# Side-chain changes in a minibinder against a zeta toxin family protein

The starting design was a 69-residue minibinder modelled against a zeta toxin family protein from Halomonadaceae. All structures were computed, and every statement about binding rested on a prediction, not a measurement.

Target sequence: MNQRSPPILHLLVGVNGAGKTTFYYHQIKPRAKVAFINADEMQKQRWPDETANPQRSYEAASIAEKQRAKLIKQGKSFATETVFSHPSKLELIRDAQRSGFMVVLYHIHVATPELARKPCS

Starting design: MSEKRPRILVIVPPPLDPEGREEGERILRAIVRLLRRELGTRVPRADQEAIDENPDIIVPPGSREVVED

The binder's first strand paired with a target strand, with Leu9 and Ile11 making backbone hydrogen bonds to target Val103, Leu105 and His107. On one side, the binder's first helix lay across target His107, Phe84 and the helical residues Leu90, Ile93 and Arg94. On the other, a binder loop carrying Ile58 and Pro60 covered target Phe23, Gln27, Ile28 and Arg31. This design served as the current lead until a trial improved on it.

## 1. E53N + D56Y

Binder Glu53 grazed target Ser5, and binder Asp56 rested on target Ala32. In predicted binding, the variant was impaired, and it was set aside. It could not be placed reliably on the target, so no contacts explained the cost of replacing these acidic residues.

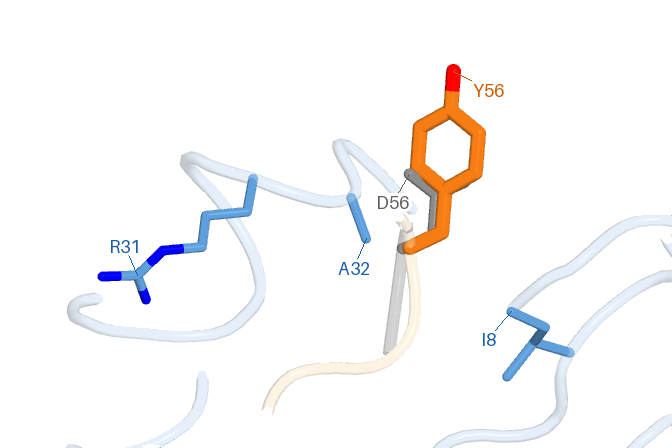
D56Y near target Ile8, Arg31 and Ala32, with the old side chain in gray, the new one in orange and target residues in blue. Each close-up shows one of several predicted models, with close polar atoms joined by dashes; some don't hold up in repeat predictions, and the text doesn't count them.

## 2. N54A + P60M

Binder Asn54 lay against target Met102, and binder Pro60 against target Phe23. With N54A + P60M installed, the design was predicted to be a far inferior binder. Its position became uncertain. Methionine may have loosened a loop that proline had stiffened, although the shorter side chain at 54 could also have contributed.

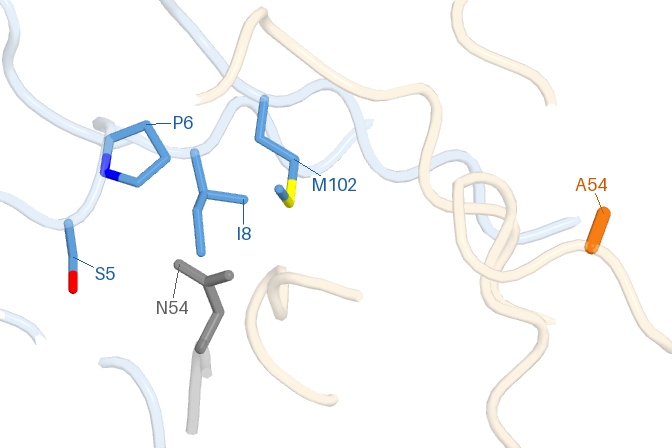
N54A near target Ser5, Pro6, Ile8 and Met102, with the variant laid onto the earlier design's pose.

## 3. D56L + I58P

Binder Asp56 touched target Ala32, while binder Ile58 nestled among target Gln27, Ile28, Arg31 and Tyr106, its backbone hydrogen-bonded to the tyrosine. By the model's reckoning, the variant was a weaker binder than the current lead. No dependable complex emerged. Proline may have distorted the backbone and covered less of this patch, but its effect was not isolated.

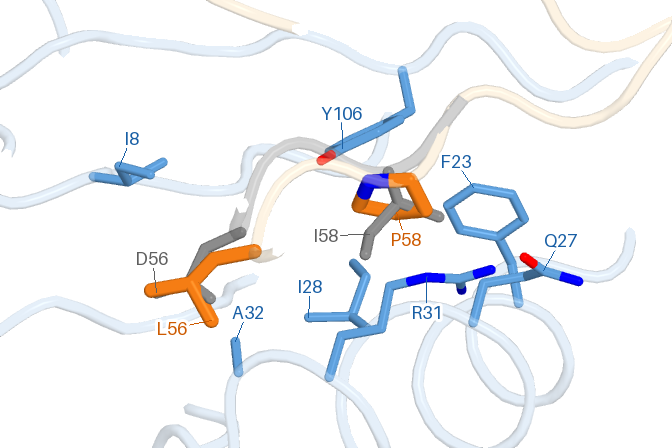
D56L + I58P beside target Gln27, Ile28, Arg31, Ala32 and Tyr106.

## 4. P15M + P60Y

Both changes replaced binder loop prolines: Pro15, which skimmed target His109, and Pro60, which met target Phe23. Predicted affinity after P15M + P60Y was greatly reduced. The model found no convincing placement. Added flexibility in either loop may have outweighed any aromatic contact that tyrosine could offer.

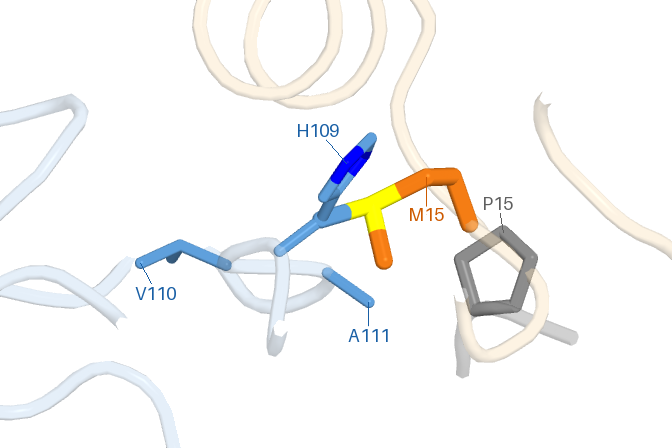
P15M beside target His109, Val110 and Ala111.

## 5. E53H + P60W

Glu53, in the binder's second helix, only just reached target Ser5, whereas binder Pro60 sat against target Phe23. For E53H + P60W, computed binding was much lower. The arrangement of the complex was unresolved, but tryptophan was plausibly too bulky for the space that proline had occupied.

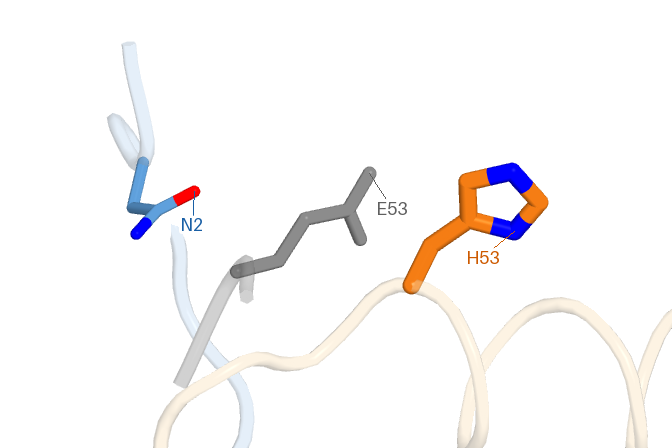
E53H near target Asn2, with the variant laid onto the earlier design's pose.

## 6. I11W + I58V

Binder Ile11 paired with target Leu105 and His107 and, like binder Ile58, leaned on target Tyr106. Relative to the current lead, the variant's modelled affinity was lowered. There were no trustworthy contacts to inspect. Tryptophan may have crowded the area around target Tyr106, or the shorter valine may have left it underfilled.

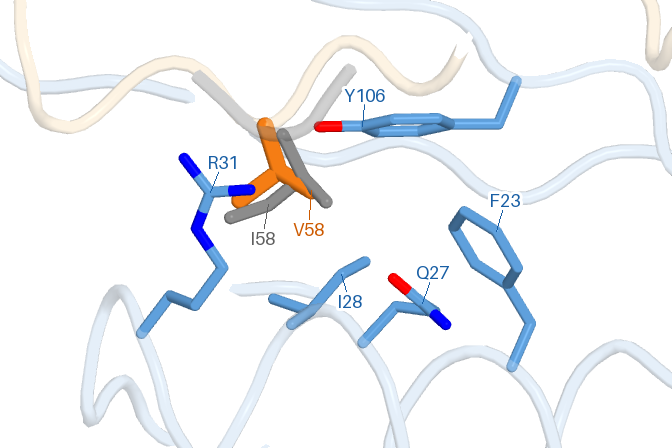
I58V among target Phe23, Gln27, Ile28, Arg31 and Tyr106.

## 7. I11M + P60K

Binder Ile11 and Pro60 contacted the target's aromatic Tyr106 and Phe23, respectively. In terms of binding, the variant was predicted to be severely impaired, and its placement was unreliable. Methionine lacked the β-branching that favors strands, and lysine put a flexible, charged chain where a nonpolar ring had been. Either could have been responsible.

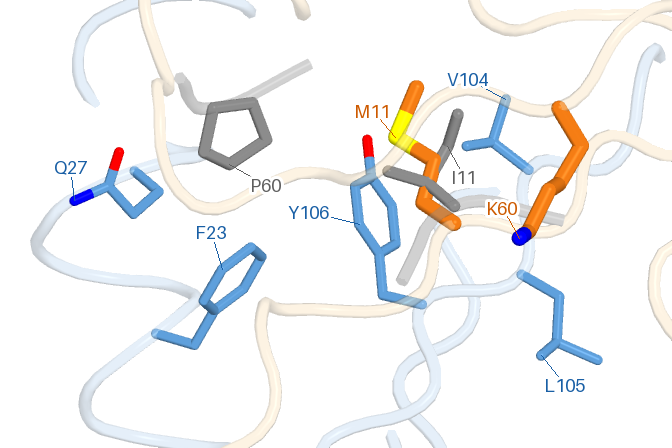
I11M + P60K with target Phe23, Gln27, Val104, Leu105 and Tyr106.

## 8. I27Q + P60F

Ile27, in the binder's first helix, brushed target His107, and binder Pro60 lay on target Phe23. With both changes installed, the design was expected to be a much poorer binder. No clear binding mode appeared. Large losses had now accompanied aliphatic, aromatic and charged replacements of Pro60, which implicated the proline even though it was never changed alone.

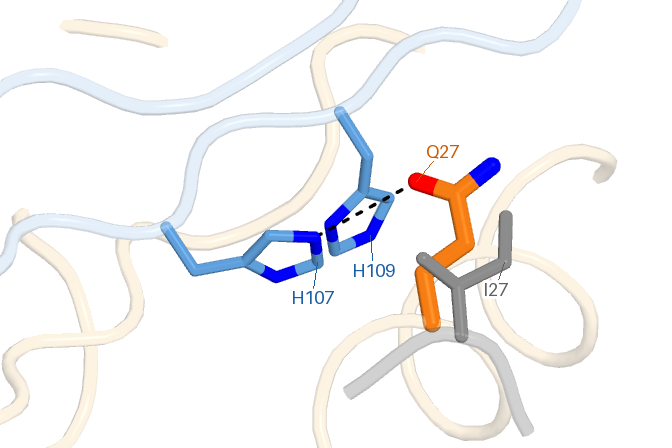
I27Q beside target His107 and His109.

## 9. L28A + I58Y

Binder Leu28 pressed on target His107, while binder Ile58 covered target Gln27, Ile28, Arg31 and Tyr106. The model rated the variant a far stronger binder than the current lead, and both changes were carried forward.

Ala28 still touched target His107. Tyr58 hydrogen-bonded to target Gln27, lay against that residue and Arg31, and kept the backbone bond to target Tyr106. The backbone of binder Gly24 gained a hydrogen bond to target His107, while that of binder Gly20 lost its bond to target His109. Binder Ile57 picked up target Ile8 and Met102, and binder Leu35 and Asp56 lost their packing. Alanine may have let the helix settle closer to the target strand, but this trial could not apportion the credit.

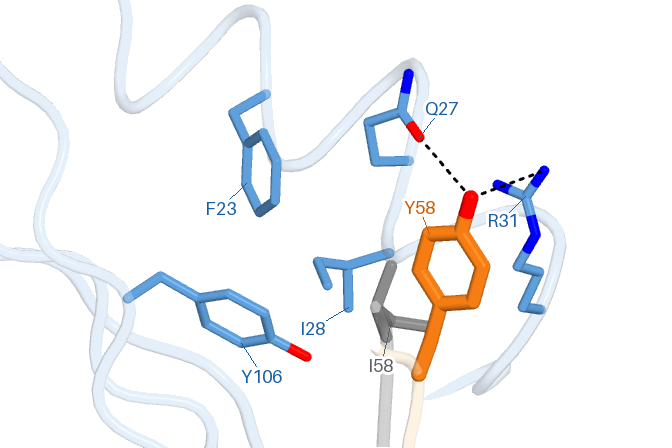
I58Y among target Phe23, Gln27, Ile28, Arg31 and Tyr106.

## 10. R7I + I27L

In the current lead, binder Arg7 paired through its backbone with target Val103, and binder Ile27 rested on target His107. Computed affinity after R7I + I27L was sharply reduced.

Ile7 made nonpolar contact with target Ile93 and Val103, while Leu27 scarcely reached target His107. The binder shifted: its Ile8 now paired with target Val103, and its Leu9 lost the backbone bonds to target Val103 and Leu105. The added packing apparently did not compensate for the disturbed strand pairing.

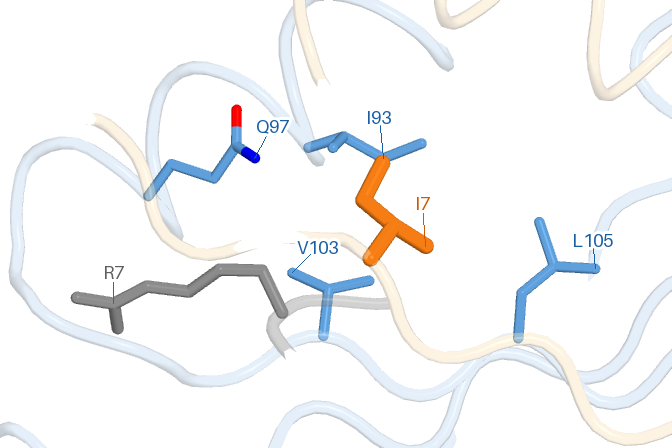
R7I near target Ile93, Gln97, Val103 and Leu105, with the old binder laid onto the new pose.

## 11. L39F + N54D

Binder Leu39 fitted against target Leu90, Ile93 and Arg94, and binder Asn54 lightly touched target Ser5, Pro6 and Ile8. For L39F + N54D, predicted binding was far lower.

Phe39 kept the same partners, and Asp54 remained peripheral. Despite some gains elsewhere, binder Thr41 lost its hydrogen bond to target Gln97, and binder Leu34 and Ile57 left target Leu90 and Val104, respectively. The larger ring may have displaced its neighbors, although the new charge could not be excluded as a cause.

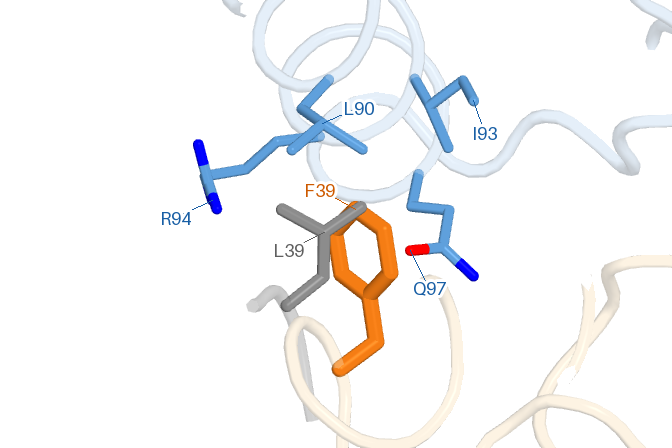
L39F against target Leu90, Ile93, Arg94 and Gln97.

## 12. G20D + Y58I

Binder Gly20 made only glancing contact with target His109 and Ala111, while binder Tyr58 engaged target Gln27, Arg31 and Tyr106. Relative to the current lead, predicted affinity was raised, and this variant took its place.

Asp20 lay against target Ala111 and hydrogen-bonded to its backbone, a role that binder Asp17 gave up. The restored Ile58 contacted target Ile28 and Arg31 and retained the backbone bond to target Tyr106, while binder Pro60 also reached target Gln27. Aspartate may have anchored the start of the helix, where a negative charge is generally favorable. Tyrosine at 58 was evidently dispensable.

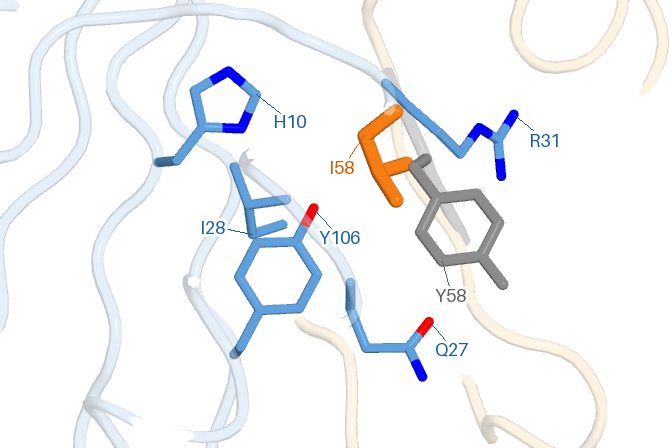
Y58I among target His10, Gln27, Ile28, Arg31 and Tyr106.

## 13. G24A + T41V

The backbone of binder Gly24 hydrogen-bonded to target His107, as binder Thr41 did to target Gln97. In modelled binding, the variant was essentially unchanged, and it was not adopted.

Ala24 instead touched target His109, and Val41 met target Ile93. Binder Asp20 also lost its bond to target Ala111 while gaining contact with target His109. New packing seemed roughly to offset the lost hydrogen bonds.

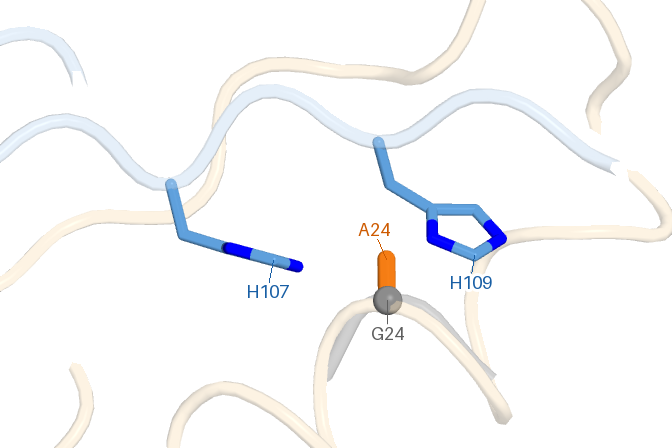
G24A beside target His107 and His109.

## 14. P6K + E23L

Binder Pro6 rested on target Gln97, and binder Glu23 on target His109. With P6K + E23L installed, the design was predicted to be an inferior binder.

Leu23 kept its partner, but Lys6 hardly reached target Gln97, and binder Arg7 lost its backbone pairing with target Val103. Proline may have held the entrance to the strand in shape, though removing the glutamate's charge could also have mattered.

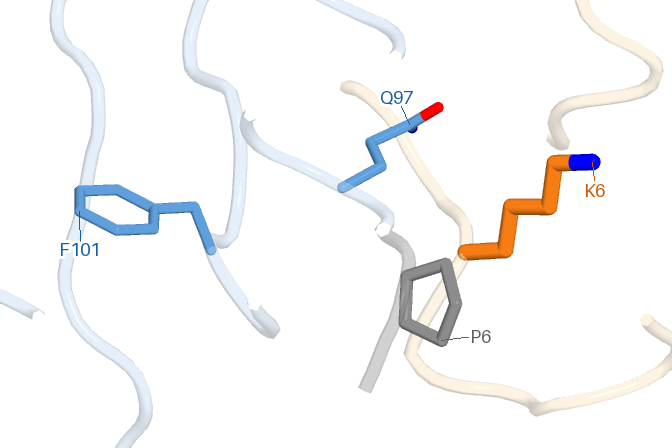
P6K near target Gln97 and Phe101.

## 15. D20L + G24N

Binder Asp20 bonded to the backbone of target Ala111, and the backbone of binder Gly24 to target His107. By the model's estimate, the variant bound more weakly than the current lead.

Both hydrogen bonds disappeared. Leu20 moved onto target Val110 and Asn24 onto target His109, which binder Glu23 no longer packed against. The substitute contacts probably suited this polar stretch less well.

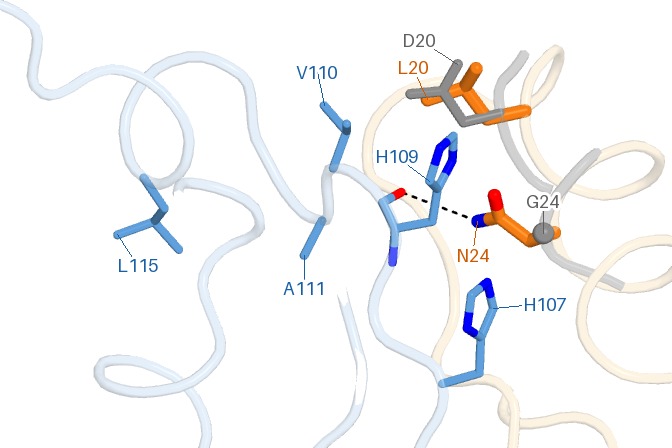
D20L + G24N along target His107, His109, Val110 and Ala111.

## 16. P18D + A28V

Binder Pro18 had no consistent partner on the target, whereas binder Ala28 sat against target His107. Expected affinity after P18D + A28V was reduced.

Asp18 likewise made no lasting contact, and Val28 still met target His107. However, binder Gly24 lost its hydrogen bond to that histidine, binder Ile31 lost its packing there, and binder Asp20 lost its bond to target Ala111. The branched valine may have propped the helix away, consistent with the earlier gain when leucine gave way to alanine, although an effect of P18D remained possible.

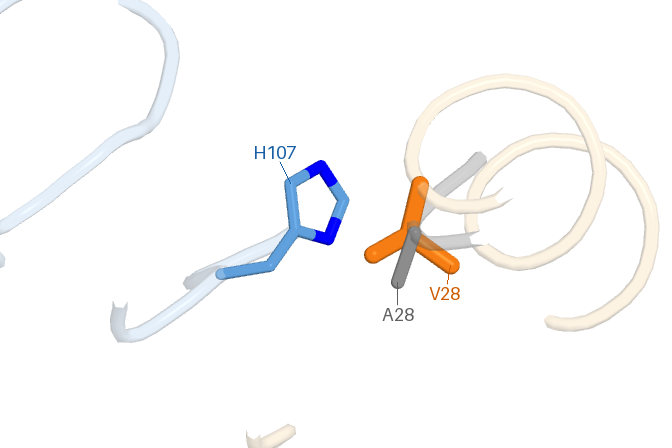
A28V against target His107.

## 17. E38P + N54K

Glu38, in the binder's first helix, lay on target Leu90, and binder Asn54 grazed target Ser5 and Ile8. For E38P + N54K, modelled binding was much lower, and no reliable complex was obtained. Proline, which lacks a backbone amide hydrogen, probably disrupted the helix, but the lysine's contribution was unknown.

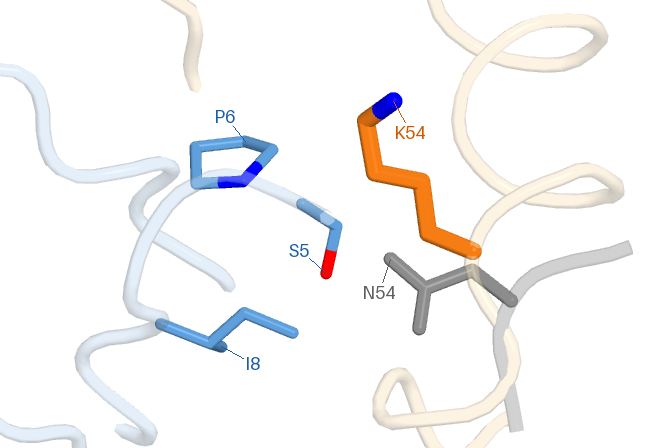
N54K near target Ser5, Pro6 and Ile8.

## The final design and the target's preferences

The best design came from trial 12: MSEKRPRILVIVPPPLDPEDREEGERIARAIVRLLRRELGTRVPRADQEAIDENPDIIVPPGSREVVED

Because position 58 had returned to isoleucine, it differed from the start only by G20D + L28A. Together, these changes gave far better predicted binding, with a confidently modelled interface.

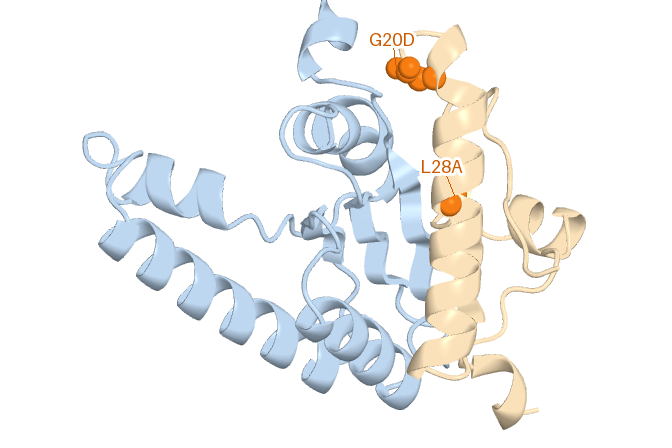
The final complex, with the target in pale blue, the binder in pale orange and the side chains that differ from the start as orange spheres.

The predictions favored a binder strand whose residues 7, 9 and 11 paired with target Val103, Leu105 and His107, preceded by Pro6 and supported by aliphatic side chains at 8 to 11. Along the binder's first helix, they favored a hydrogen-bonding aspartate at 20 and small residues facing target His107 and His109: glycine or alanine at 24 and alanine at 28. Binder Leu34 and Leu39 covered target Phe84, Leu90 and Ile93, while position 41 tolerated threonine or valine. In the binder loop, isoleucine or tyrosine at 58 suited the patch around target Arg31, and proline at 60 suited target Phe23.

Since all changes came in pairs, the warnings about single positions remained inferences. The predictions most consistently disfavored replacing binder Pro60. They also argued against proline at 38 or 58, extra bulk at 11, 28 or 39, and nonpolar contacts gained at the expense of strand pairing.